Interviewer: Which surface does this minibinder cover on its target, a YbjN domain-containing protein from Oscillatoriales?

Designer: A helix and the loop after it, together with nearby loops and the start of a strand. The binder meets them with its own strands and loops. All structures and effects on binding here are inferred by computation, not observed.

Interviewer: The target sequence is: MFTVSEQNPNPELLSQEYPSDRPVFDVLIDFMTLDGWVYREIEHRRVLALGVEGKNGRFDCYTIVREEERQIAVYSVSPVKVPDYKRYNMATFITLLNYGTVVGNFEMNFQDGELRYKTSLDAEDAALNPALIKHLIYTSVTTMDDYLPGILSVIYGNISPEEAFQRTQY

The starting binder is: MKYEAEIILPVDEDDKELAEEILQDMKEGEHKQFLFEGEWYMLVYLDGIVNLVQTSGDVLVQHKILN

Co-folded model of the target and the binder:
């Protein structure tokens, strides 16, 4: 029998099987507790807000649960929006990056320049455990953190998005 | 690092000396974030220019580096 209310940080507890009917939001909270995240729940919306201190900058991360659909999305949001005159260059840059990603993708709102990295999962008719949540969150936050210098170079530098992409490839 | 004109930063008077020290120690390709009056700002040093930017992405001030 599994109990999530007594869990301490233990790698094996992240991977244990969970009932397929456990609410997605509860599994998310289980992970936050097990991994020691500080979060704020956005009231009545099934959304947790995280402040991320990465190696390359600070940004916000949001976990959004659509419980009826058993879906979860994780958005790591760039600390700066993309100015309108740089949005086509940024679209080129993230399109180049996205072609090589396996989990998640960058996306940008052309209306206001919000740039974010999204990972997501559909757990319909499937068990979901904290290990799967861990991978969604950590892939999202590490990917935004890793590429933040490149993002800033496209916005504020004298570099083409193609050159910025080449610098990420070695 | 010396600047072409007076440095303008959105910081409390008590933090001005520290902020200028951080700016003086920045290197090409670096960026630094800071909080002032509930808003996040960023200094972005690229191509000999330190851009002061806000979350909108807009450049508020540019500080050109003298070599």
């Amino acid at each position: 029998m599994f109990t999530v209310s007594e869990q301490n940080p233990n790698p094996e507890l992240l991977s244990q099987e969970y009932p397929s009917d456990r609410p997605v939001f509860d599994v998310l909270i289980d992970f936050m507790t097990l991994d020691g995240w500080v979060y704020r729940e956005i009231e009545h919306r099934r959304v947790l807000a995280l402040g991320v201190e990465g190696k390359n900058g600070r940004f916000d991360c949001y976990t959004i649960v659509r419980e009826e659909e058993r879906q979860i999305a994780v958005y790591s949001v760039s600390p700066v929006k993309v100015p309108d005159y740089k949005r086509y260059n940024m679209a080129t840059f993230i399109t180049l990056l996205n072609y090589g990603t396996v989990v998640g993708n960058f996306e940008m709102n052309f209306q206001d320049g919000e740039l974010r990295y999204k990972t997501s999962l559909d757990a319909e008719d499937a068990a979901l455990n904290p290990a799967l949540i861990k991978h969604l969150i950590y892939t999202s936050v590490t990917t935004m953190d890793d590429y933040l210098p490149g993002i800033l170079s496209v916005i504020y530098g004298n570099i083409s998005p193609e050159e910025a992409f080449q610098r990420t490839q070695y | 690092m010396k600047y072409e004109a007076e440095i303008i930063l959105p910081v409390d008077e008590d933090d001005k000396e520290l902020a200028e020290e951080i700016l003086q120690d920045m290197k090409e390709g670096e960026h630094k974030q800071f909080l002032f009056e509930g808003e996040w700002y960023m200094l972005v040093y690229l191509d000999g220019i330190v851009n002061l930017v806000q979350t909108s992405g807009d450049v508020l001030v540019q500080h050109k580096i003298l070599n």

Each mutant is compared with the baseline, the best design so far. What does p.His31Ile do in the binder?

Designer: It is expected to hurt. His31, on the binder's second strand, hydrogen-bonds to the backbone of target Asn56 and rests against target Leu152. Isoleucine keeps the Leu152 contact but has no polar group to make the bond. Binder Asp47 also stops packing against target Asn158.

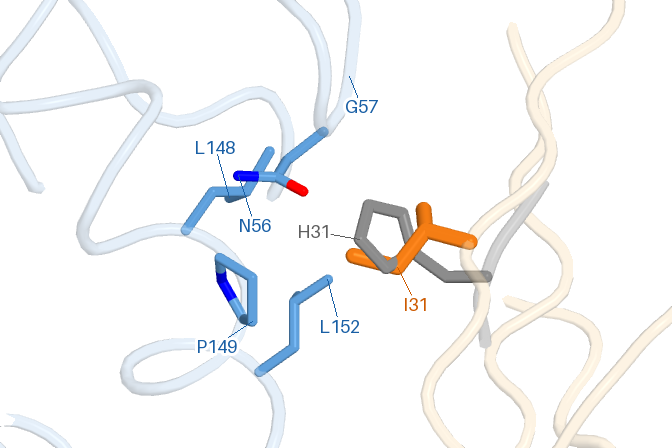
Close-up of p.His31Ile near target Asn56 and Leu152, with the old side chain gray, the new one orange and target residues blue. Throughout, dashed lines are the polar contacts of just the one model drawn; the text goes by what most predictions agree on, which may be fewer bonds.

Interviewer: And p.Trp40His?

Designer: The modelled interaction gets weaker. Trp40, on the binder's third strand, lies against target Arg58, while histidine makes no lasting contact. A broad aromatic face suits arginine, and the smaller ring probably cannot reach it.

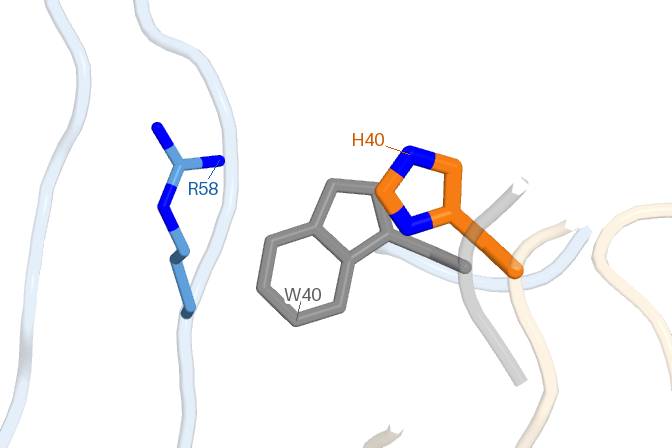
Close-up of p.Trp40His with target Arg58.

Interviewer: What about p.Gln33Phe?

Designer: It comes out far behind in the prediction. Gln33, on the binder's second strand, packs against target Arg58 and hydrogen-bonds to its backbone. Phenylalanine cannot form that bond, but the mutant's placement is too uncertain to describe new contacts.

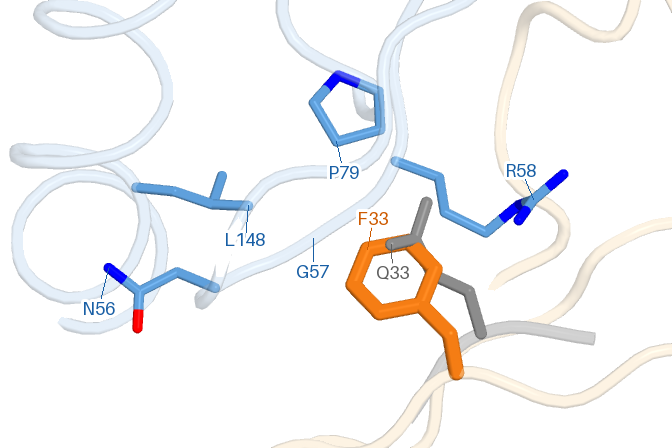
Close-up of p.Gln33Phe near target Gly57, Arg58 and Pro79.

Interviewer: How does p.Thr55Gly fare?

Designer: It is expected to help, and becomes the baseline. This binder loop residue forms a backbone-to-backbone hydrogen bond with target Lys81 both before and after. The contacts don't explain the gain, though losing the branched side chain may let the loop settle more easily.

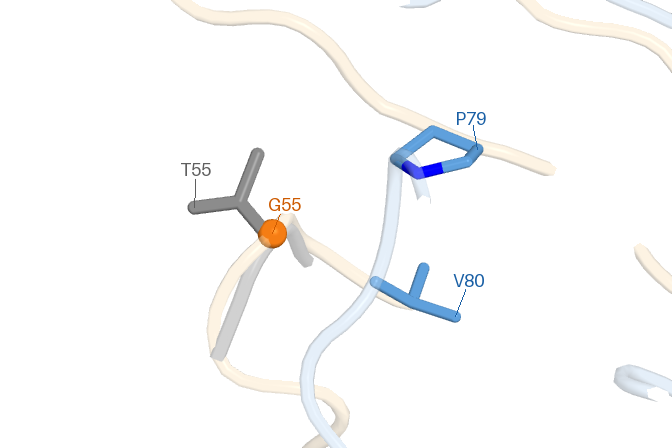
Close-up of p.Thr55Gly with target Pro79 and Val80.

Interviewer: What happens with p.His31Ala?

Designer: It is predicted to destabilize the complex greatly. The hydrogen bond to target Asn56 disappears, and alanine's methyl group only grazes Leu152, so both of histidine's roles are largely unfilled.

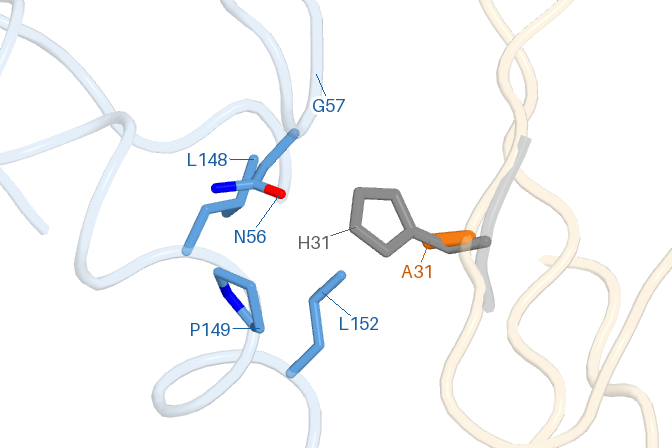
Close-up of p.His31Ala near target Asn56 and Leu152.

Interviewer: And p.His63Tyr?

Designer: This mutant comes out ahead in the prediction, so Tyr63 joins Gly55 in the baseline. Neither residue at this site on the binder's fifth strand holds a contact with the target. The effect may be indirect, since tyrosine tends to suit strands.

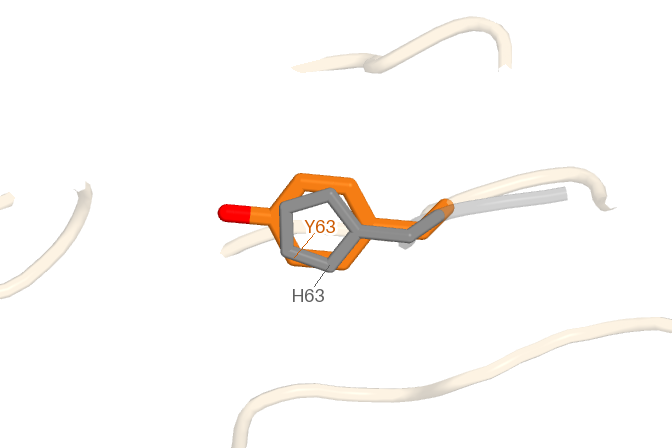
Close-up of p.His63Tyr, with no target residue near enough to draw.

Interviewer: What does p.Leu46Trp do?

Designer: The modelled interaction weakens. Leu46, on the binder's third strand, sits against target Ser153, Tyr156 and Gly157, where the helix ends. Tryptophan touches the same residues, so its extra bulk finds no new partner and may fit less comfortably.

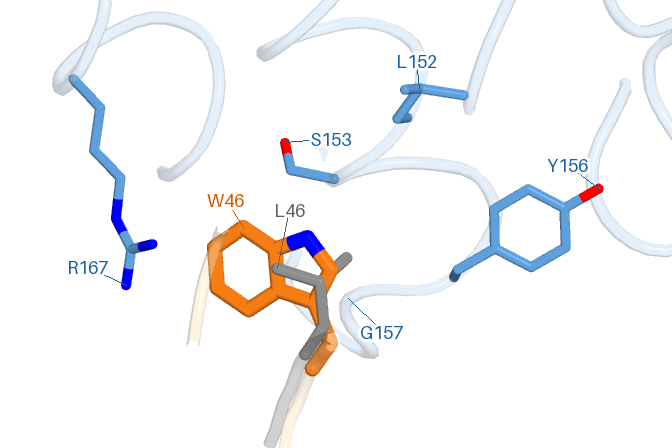
Close-up of p.Leu46Trp near target Ser153, Tyr156 and Gly157.

Interviewer: How about p.Gln33Asn?

Designer: It is expected to hurt badly. Asparagine keeps the amide but is one carbon shorter. It loses the bond to the backbone of target Arg58 and merely brushes Gly57 and Arg58, suggesting that reach matters as well as chemistry.

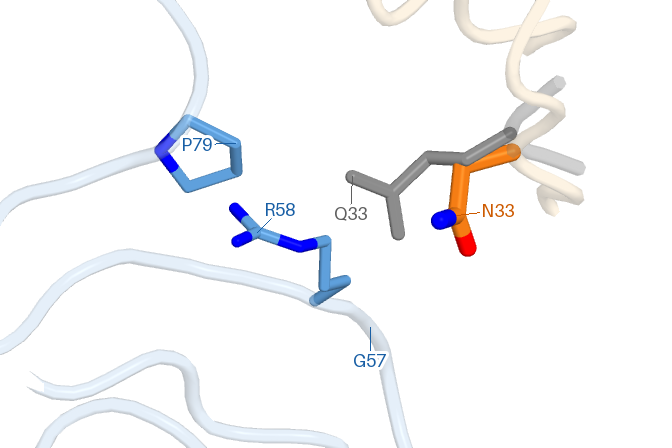
Close-up of p.Gln33Asn near target Gly57 and Arg58.

Interviewer: And p.His31Leu?

Designer: The modelled interaction gets much weaker. Leucine preserves the packing against target Leu152 but drops the bond to Asn56. Isoleucine, alanine and leucine all lack that bond, which points to its importance, although the contacts don't show why leucine fares worse than isoleucine.

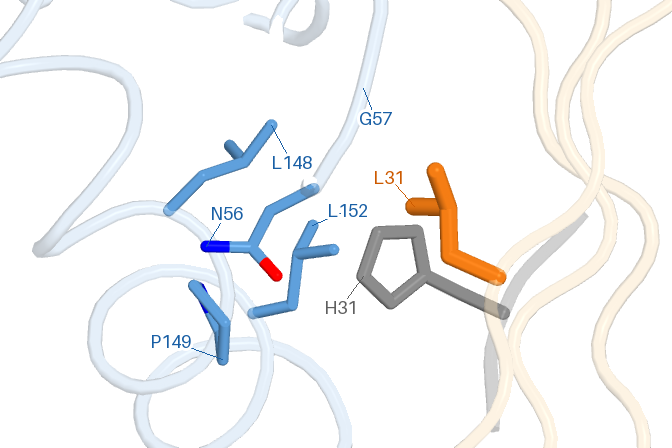
Close-up of p.His31Leu near target Asn56 and Leu152.

Interviewer: What comes of p.Val53Ser?

Designer: It falls far behind in the prediction. Val53, on the binder's fourth strand, packs against target Tyr156. Serine hydrogen-bonds to that tyrosine instead, and binder Asn51 gains a contact with it. Apparently these do not make up for valine's nonpolar surface against the ring.

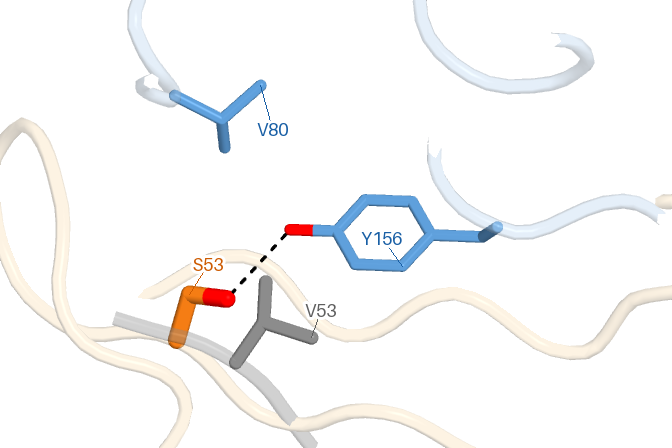
Close-up of p.Val53Ser with target Val80 and Tyr156.

Interviewer: And p.Leu46Lys?

Designer: That mutation is predicted to destabilize the complex severely. Lysine retains leucine's contacts with target Ser153, Tyr156 and Gly157, and adds a hydrogen bond to Ser153. Placing a charge against this uncharged patch probably costs more than the bond returns.

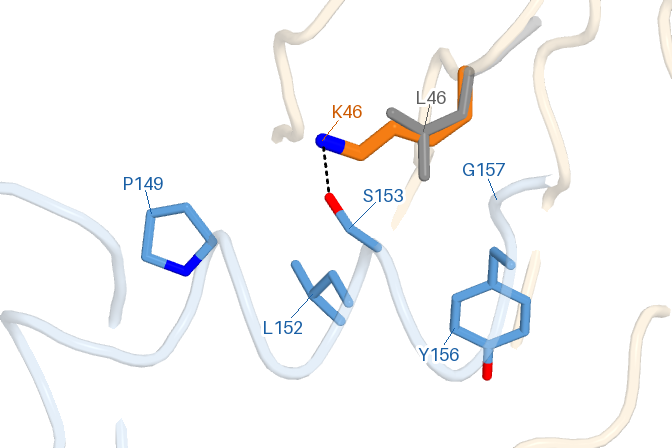
Close-up of p.Leu46Lys near target Ser153, Tyr156 and Gly157.

Interviewer: What about p.Gly55Gln?

Designer: The modelled interaction gets stronger, and Gln55 enters the baseline alongside Tyr63. The backbone bond to target Lys81 persists, with no new contact to account for the gain. Glutamine may make the loop less floppy than glycine does, without threonine's branching next to the backbone.

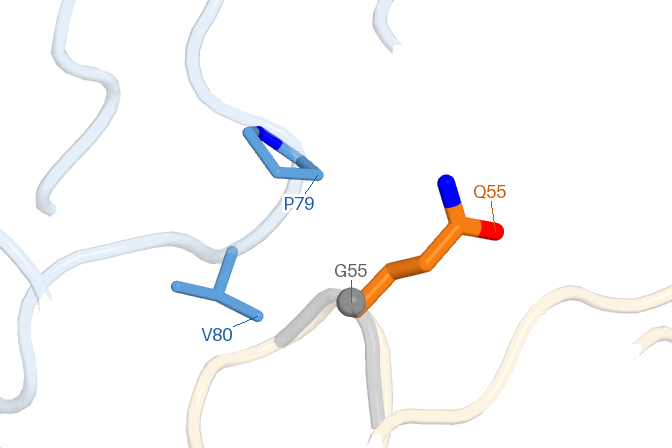
Close-up of p.Gly55Gln with target Pro79 and Val80.

Interviewer: How does p.Asp47Leu turn out?

Designer: It is expected to hurt. From a binder loop, Asp47 packs against target Asn158 and hydrogen-bonds to both its backbone and its side chain. Leucine touches Gly157 and Asn158 but gives up those bonds, which seems a poor trade beside a polar loop.

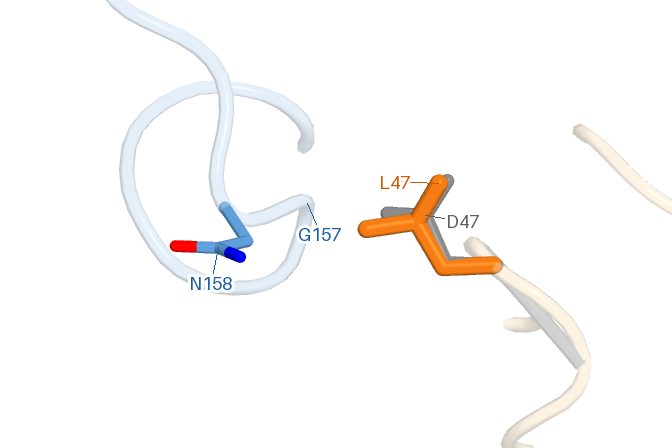
Close-up of p.Asp47Leu with target Gly157 and Asn158.

Interviewer: And p.Gln55Ser?

Designer: The prediction is essentially unchanged, so Gln55 stays. Serine keeps the backbone bond to target Lys81. That fits the idea that an unbranched side chain serves this loop whether it is short or long.

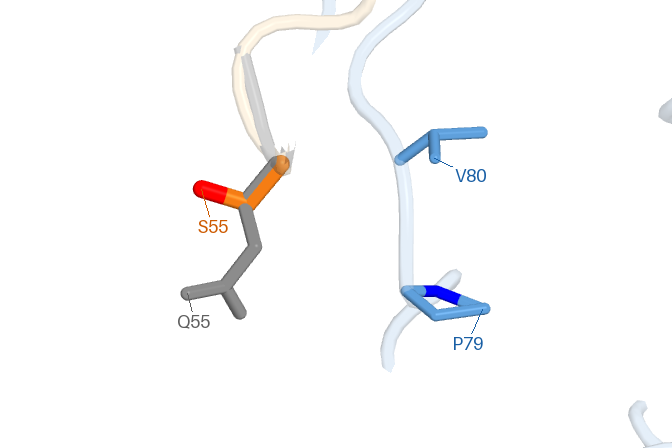
Close-up of p.Gln55Ser with target Pro79 and Val80.

Interviewer: What does p.Gln54Glu do?

Designer: It comes out level in the prediction and is not kept. At this binder loop position, glutamine and glutamate both just skim target Val80, so the added charge presumably has little to interact with.

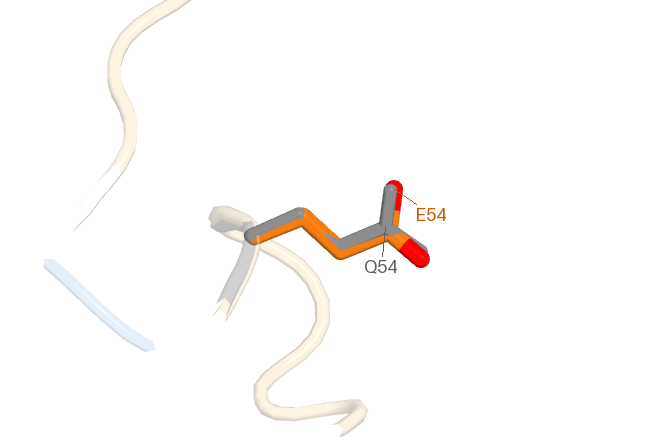
Close-up of p.Gln54Glu, with no target residue close enough to show.

Interviewer: How about p.Gln33Lys?

Designer: A large loss of predicted stability follows. Lysine gives up glutamine's bond and packing with target Arg58 and only grazes Pro79. The wider interface shifts too: binder Trp40 loses target Arg58, Met42 trades Leu152 for Val80, Leu46 loses Gly157, and His31 picks up Gly57. Repulsion between lysine and arginine may contribute, but the uncharged replacements also lose heavily, so glutamine's particular fit is the likelier common factor.

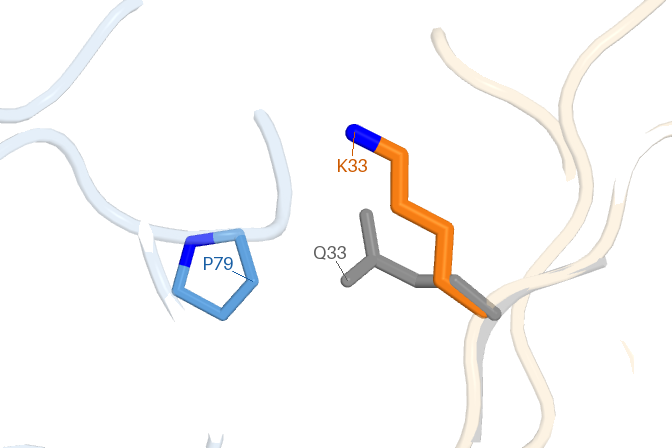
Close-up of p.Gln33Lys with target Pro79, the old binder laid onto the new pose.

Interviewer: And p.Val53Met?

Designer: The modelled interaction becomes far weaker. Methionine still packs against target Tyr156, and binder Met42 gains a contact with target Val80, so no lost contact explains it. Taken with serine, the result suggests that this site needs a side chain both compact and nonpolar.

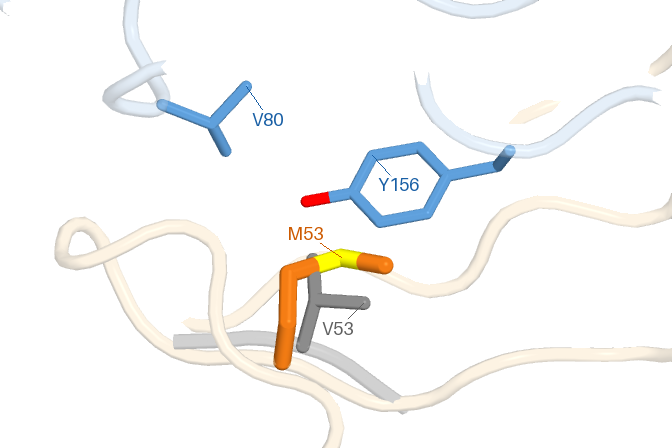
Close-up of p.Val53Met with target Val80 and Tyr156.

Interviewer: What happens with p.Gln54Tyr?

Designer: It is expected to make no real difference, and the baseline stands. Like glutamine, tyrosine hardly reaches target Val80, so this side chain probably contributes little to the interface.

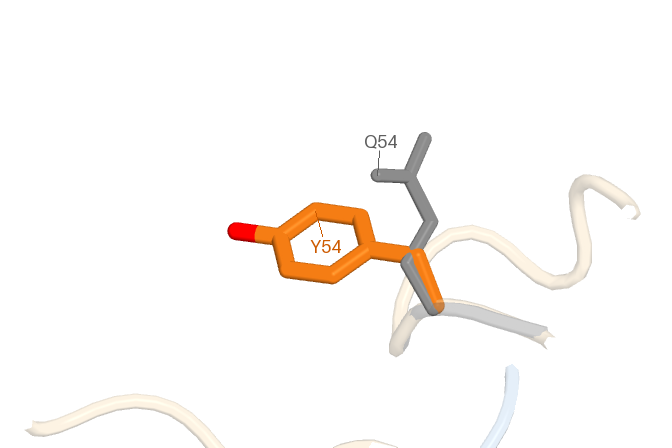
Close-up of p.Gln54Tyr, with no target residue near enough to appear.

Interviewer: Which design is best overall?

Designer: The one carrying p.Thr55Gln+p.His63Tyr. It comes out far ahead of the start in the prediction, with a confidently modelled interface, although neither mutation adds a target contact.

Its sequence is: MKYEAEIILPVDEDDKELAEEILQDMKEGEHKQFLFEGEWYMLVYLDGIVNLVQQSGDVLVQYKILN

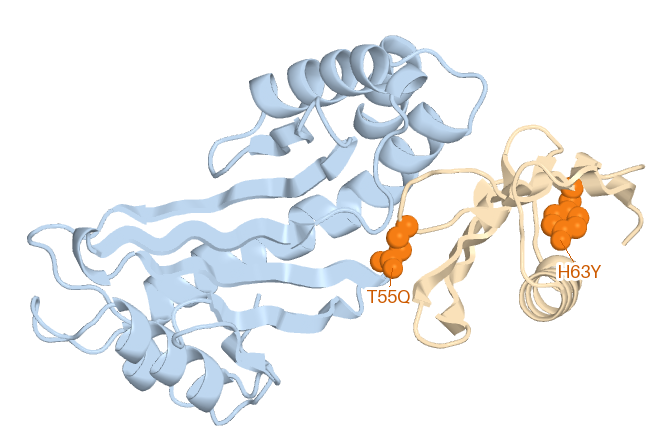
The whole final complex, with the target pale blue, the binder pale orange and the side chains that differ from the start as orange spheres.

Interviewer: So what does this target want from a binder?

Designer: The predictions favor polar side chains that reach its backbone: binder His31 for target Asn56, Gln33 for Arg58, and Asp47 for Asn158. They also favor a broad aromatic, Trp40, against target Arg58.

Around target Tyr156, they favor nonpolar side chains of modest size, namely binder Leu46 and Val53. Binder Val44 and Val59 also pack against that tyrosine, Gly57 hydrogen-bonds to it through the backbone, and Met42 covers target Pro79 and Leu152, though no mutant probes those positions.

Binder position 55 holds target Lys81 through its backbone and does best with glutamine or serine. Tyrosine is preferred to histidine at 63, and 54 tolerates both changes tried. The predictions argue against nonpolar replacements at the hydrogen-bonding sites, a shorter or charged residue at 33, a smaller ring at 40, and extra bulk or polarity at 46 and 53, even when it brings a new hydrogen bond.